# Reading a minibinder's interface with Immunity protein 53

The starting design is a helical minibinder of 68 residues that sets its third and fourth helices against strands and loops of Immunity protein 53.

Target sequence: MTTEFWIEKGWGESVDNATIEDTNVAIEEIIKISKEHGTFWVGHNDKEYVLEIHKDLDLFLIYGENQDKKIQTKFVNWDECRHFLEMYFSKDFLGLKEQIKLKAFSNS

Starting binder: MTEMERVVLLGREVAKDEGKPEFLPLLKSPFIQRMGLTAFRRPGAETPEEIKAVLAEFLNRQLERRQQ

On binder helix 3, F31 and M35 cover a largely hydrophobic patch that includes target W6, W41, V50 and I62. On helix 4, R61 and R65 form salt bridges with target E8. All structures and outcomes here are computed, with each verdict resting on a modelled interface rather than an experiment.

Each candidate is compared with the parent sequence, the best design so far, and only improvements are carried forward.

## Helices 3 and 4 against the target

What follows from replacing binder R with K at position 65 and R with H at position 66?

Prediction: The pair is expected to impair binding severely. In the parent, R65 lies against target W6 and E8 and forms salt bridges with E8 and D16, while binder R66 hydrogen-bonds to target Q67. The candidate cannot be placed reliably on the target. Lysine lacks arginine's broad hydrogen-bonding tip, and histidine is shorter and mostly uncharged, so either replacement could be responsible.

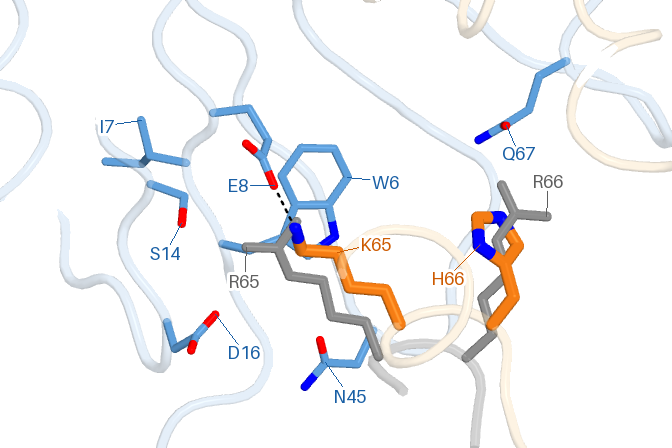
R to K at position 65 and R to H at position 66, with old side chains gray, new ones orange, and target residues, including W6, E8, D16 and Q67, blue. Here and below, any dashes link polar atoms that lie close in one sampled model; the text goes by what most predictions agree on, which may be fewer bonds.

How does the binder fare with F to V at position 31, in helix 3?

Prediction: It is a far better predicted binder. Valine keeps phenylalanine's contacts with target V50, I62 and Q67 but gives up W6 and W41, and binder Q62 gains a hydrogen bond to target E8. A smaller hydrophobic side chain may let the helices settle more comfortably. This candidate becomes the parent sequence.

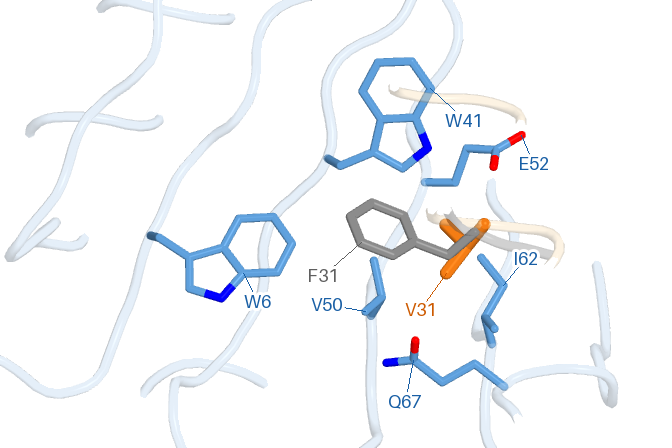
F to V at position 31, among target W6, W41, V50, I62 and Q67.

What about S to Y at position 29, in the loop before helix 3?

Prediction: The replacement is predicted to be neutral. Serine's hydrogen bond to target Q67 gives way to tyrosine packing against target N66. Elsewhere, binder R65 gains a hydrogen bond to target S14 while other contacts lapse, including binder Q62's bond to target E8. Gains and losses may cancel, and S29 stays.

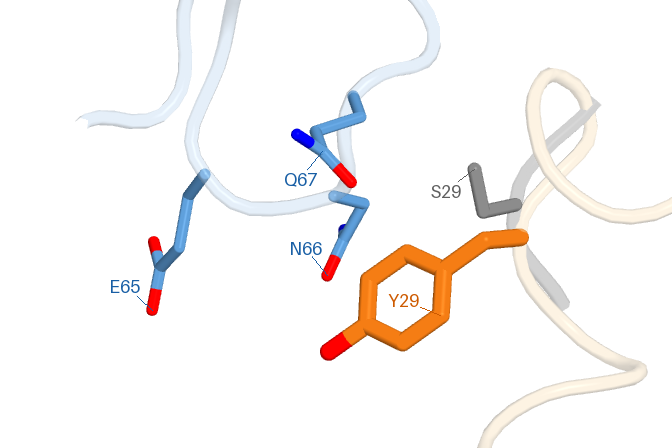
S to Y at position 29, beside target E65, N66 and Q67.

What does R to E at position 61, in helix 4, do?

Prediction: A much weaker binder is expected. Arginine pairs with target E8 and hydrogen-bonds to target S14, whereas glutamate holds no lasting contact, and the binder sits differently. Reversing the charge probably turns attraction to E8 into repulsion.

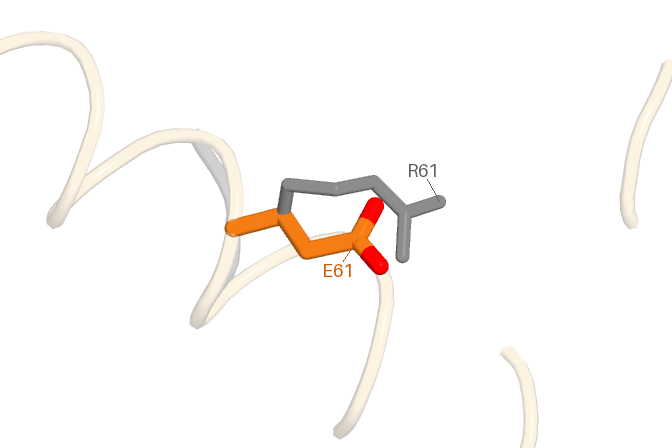
R to E at position 61, with the old binder overlaid on the new pose and no target residue near enough to draw.

How does V to K at position 31 compare?

Prediction: It is far inferior by the score. Lysine leaves valine's site on target V50, I62 and Q67 for W6 and N45. The binder shifts, and its S29 and P30 lose their respective contacts with target Q67 and D68. The cost of burying a charge against hydrophobic side chains is a likely cause.

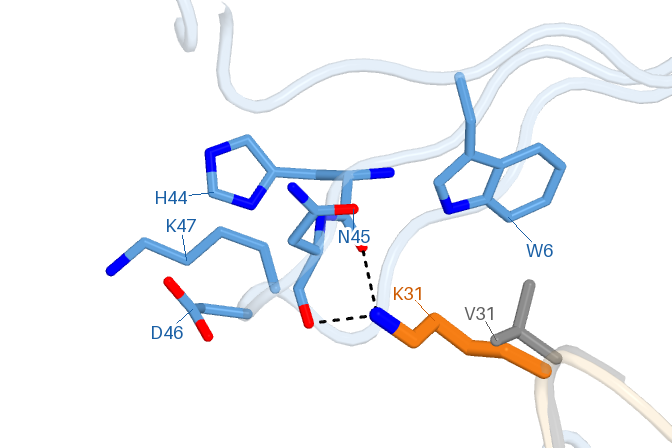
V to K at position 31, with the old binder overlaid on the new pose, near target W6, N45 and D46.

## Around target W41 and E8, and away from the contact face

What happens with P to E at position 25, in helix 2, plus T to A at position 38, in helix 3?

Prediction: Together they are predicted to improve binding. Position 25 has no steady hold on the target before or after. Threonine 38 rests on target G10 in the parent, while alanine rests on target W41. Binder R42 gains a hydrogen bond to the backbone of target K9 and packing against W11, although binder R41 and Q62 lose hydrogen bonds. Alanine's small size and preference for helices may help, but neither replacement is tested alone. Both enter the parent sequence.

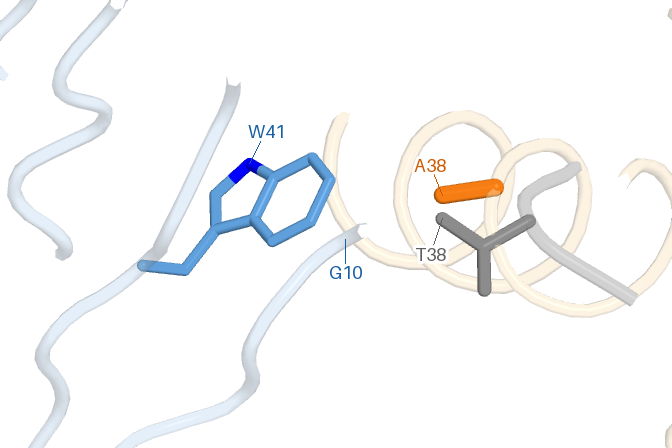
T to A at position 38, with target G10 and W41.

What is the effect of P to T at position 30 with F to E at position 58?

Prediction: The combination is predicted to be strongly deleterious. In the parent, P30 on helix 3 touches target D68, and F58 on helix 4 touches target E8. No dependable arrangement emerges for the candidate. Glutamate could repel E8, or losing proline could loosen the start of helix 3; the effects cannot be separated.

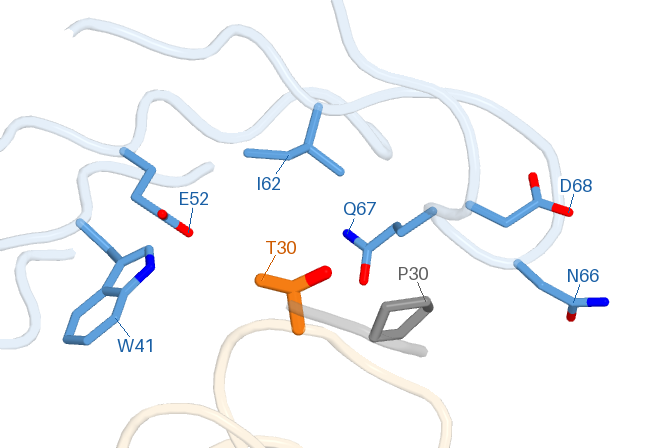
P to T at position 30, with the candidate overlaid on the earlier pose, near target N66, Q67 and D68.

Where does R to G at position 65 leave the design?

Prediction: It becomes a far poorer predicted binder. Glycine loses the salt bridges to target E8 and D16, the packing on W6 and a hydrogen bond to S14, and the binder takes up another position. This suggests that R65 anchors the interface, though glycine may also destabilize helix 4.

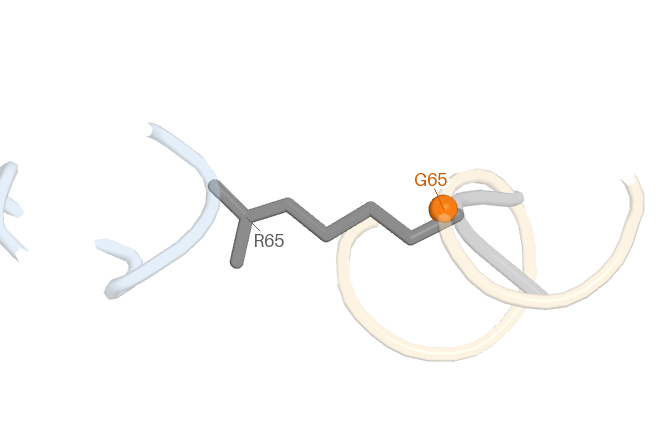
R to G at position 65, with the old binder overlaid on the new pose and no target residue within drawing range.

What comes of M to F at position 35, in helix 3?

Prediction: Binding is predicted to be greatly impaired. Methionine spans target W6, E8 and W41, while phenylalanine misses W6. Binder P43 gains contact with target H37, but binder S29 and R42 stop packing against target Q67 and W11, respectively. A rigid ring may fit poorly where a flexible chain can bend between tryptophans.

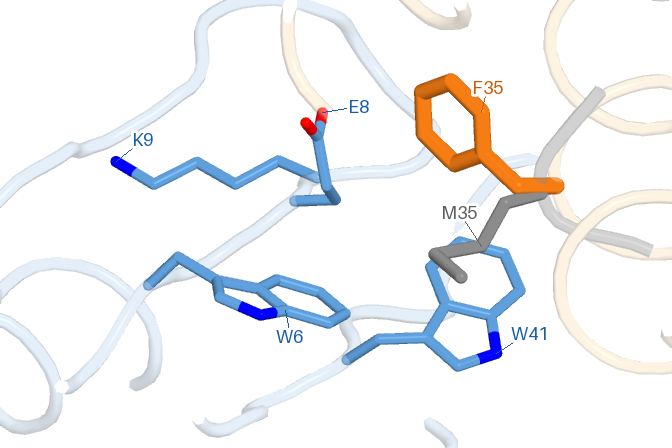
M to F at position 35, among target W6, E8 and W41.

And F to V at position 40, on the same helix?

Prediction: This candidate is expected to be a stronger binder. Neither side chain consistently touches the target, so direct contacts do not explain the gain. The effect may be indirect, since new hydrogen bonds join binder R42 to the backbone of target G12 and binder Q62 to target E8. V40 joins the parent sequence.

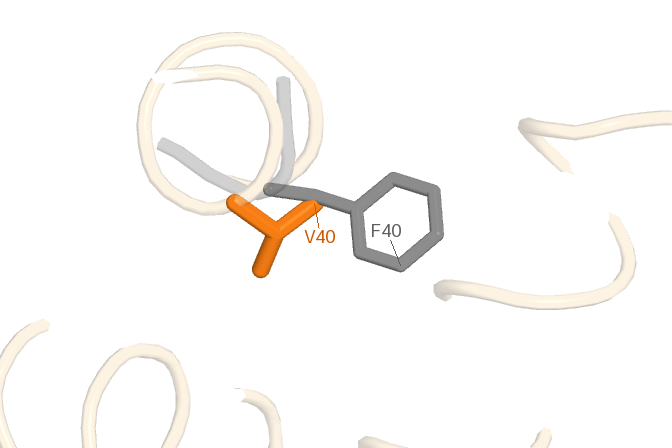
F to V at position 40, with no target residue close enough to show.

How does L to F at position 59, in helix 4, turn out?

Prediction: It is about level by the score. Both residues lack steady target contact. Binder R66 loses its hydrogen bond to target Q67, which suggests that this bond is dispensable. The parent keeps L59.

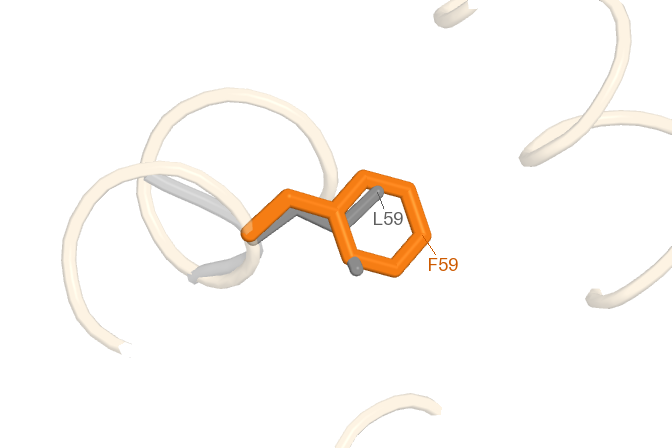
L to F at position 59, with no target residue near enough to draw.

## Helix 3 and the loop that follows

What results from R to H at position 34?

Prediction: Predicted binding is essentially unchanged. Arginine forms a salt bridge with target E52 but lies near the positive target K70. Histidine hydrogen-bonds to E52 and leans on target W41, perhaps giving up attraction and repulsion together.

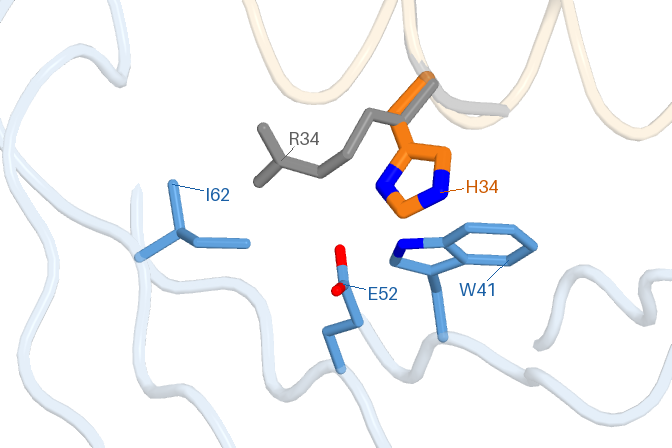
R to H at position 34, beside target W41, E52 and I62.

What if R to A at position 34 accompanies P to L at position 43?

Prediction: The pair is expected to be neutral. Alanine loses the salt bridge to target E52 and only grazes W41. In the loop, leucine gives up proline's faint contact with target H37. Binder F58 also leaves target E8, and binder R42 loses its bond to target K9. None of these contacts appears essential here.

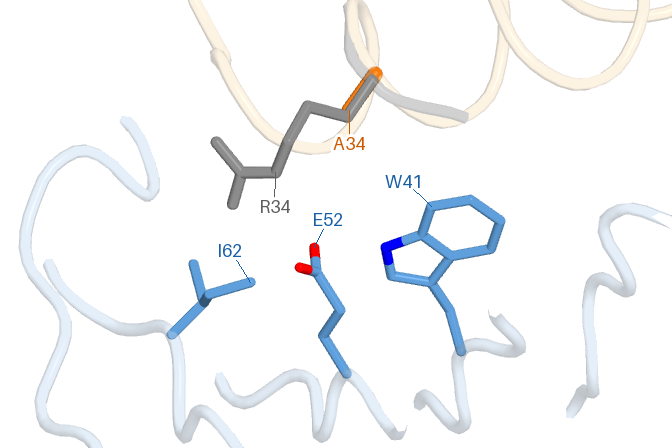
R to A at position 34, with target W41, E52 and I62.

How do P to K at position 21 and R to K at position 34 fare together?

Prediction: The candidate is a comparable predicted binder. Position 21, in helix 2, makes no sustained target contact either way. Lysine 34 preserves the salt bridge to target E52 and adds packing on W41. Position 34 seems tolerant, and the parent sequence stands.

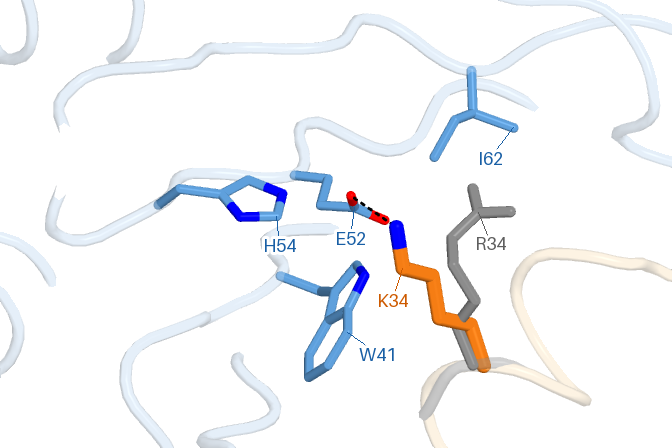
R to K at position 34, near target W41, E52 and H54.

What follows from V to H at position 31 with R to L at position 42?

Prediction: This is expected to be a much weaker binder. Histidine retains valine's partners, reaches target W6 and hydrogen-bonds to target Q67. Leucine touches target W11 and H37 but cannot make arginine's hydrogen bonds to the backbone of target K9 and G12. Binder F58 also loses target E8. A larger, polar ring may suit position 31 poorly, though either replacement could contribute.

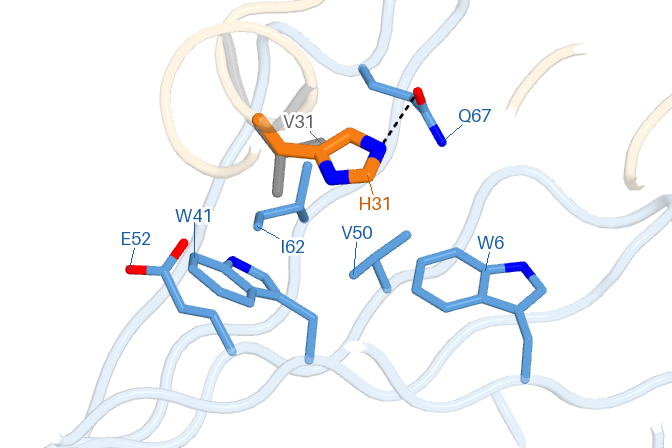
V to H at position 31, among target W6, V50, I62 and Q67.

What does R to D at position 42 do on its own?

Prediction: Little change in binding is predicted. Aspartate keeps contact with target W11 while losing G10 and the backbone hydrogen bonds. Those bonds therefore seem optional, which points toward histidine in the previous candidate without clearing leucine. R42 stays.

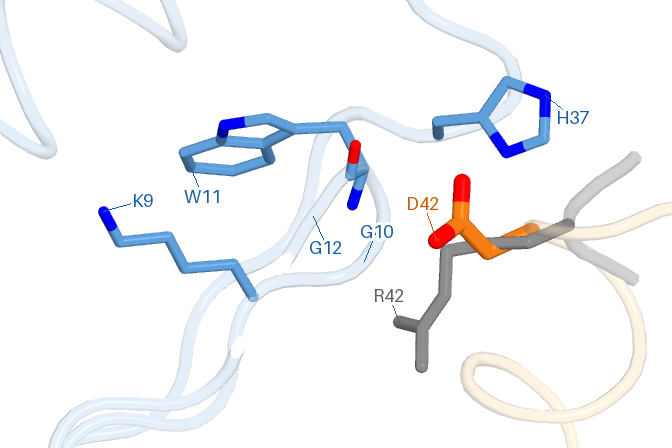
R to D at position 42, beside target K9, G10, W11 and G12.

## The whole interface

The best design carries P to E at position 25, F to V at position 31, T to A at position 38 and F to V at position 40. It is a far better predicted binder than the start, with a confidently modelled interface.

Final binder: MTEMERVVLLGREVAKDEGKPEFLELLKSPVIQRMGLAAVRRPGAETPEEIKAVLAEFLNRQLERRQQ

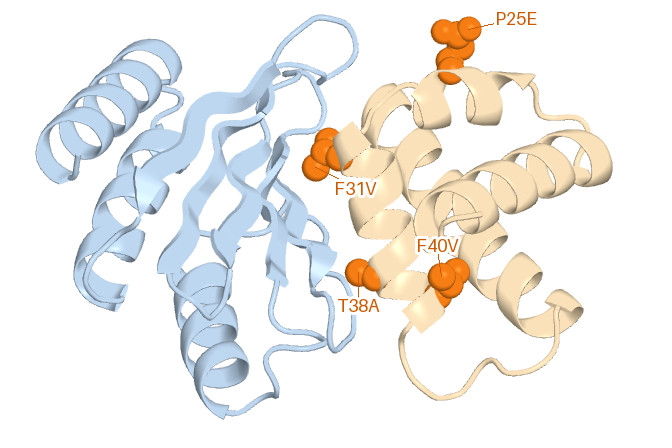
The final complex, with the target pale blue, the binder pale orange and side chains that differ from the start as orange spheres.

The predictions favor a fitted hydrophobic surface on binder helix 3: compact valine at position 31 against target V50 and I62, and flexible methionine at position 35 across target W6 and W41. On helix 4, they favor arginines at positions 61 and 65, facing the acidic patch of target E8 and D16. Binder V40 helps, apparently indirectly, as does the pairing of A38 with E25. Positions 29, 34 and 42 accept some variety.

The changes to avoid, by these predictions, are a bulky ring or a lysine at position 31, a rigid aromatic at position 35, and removing or reversing the positive charge at position 61 or 65.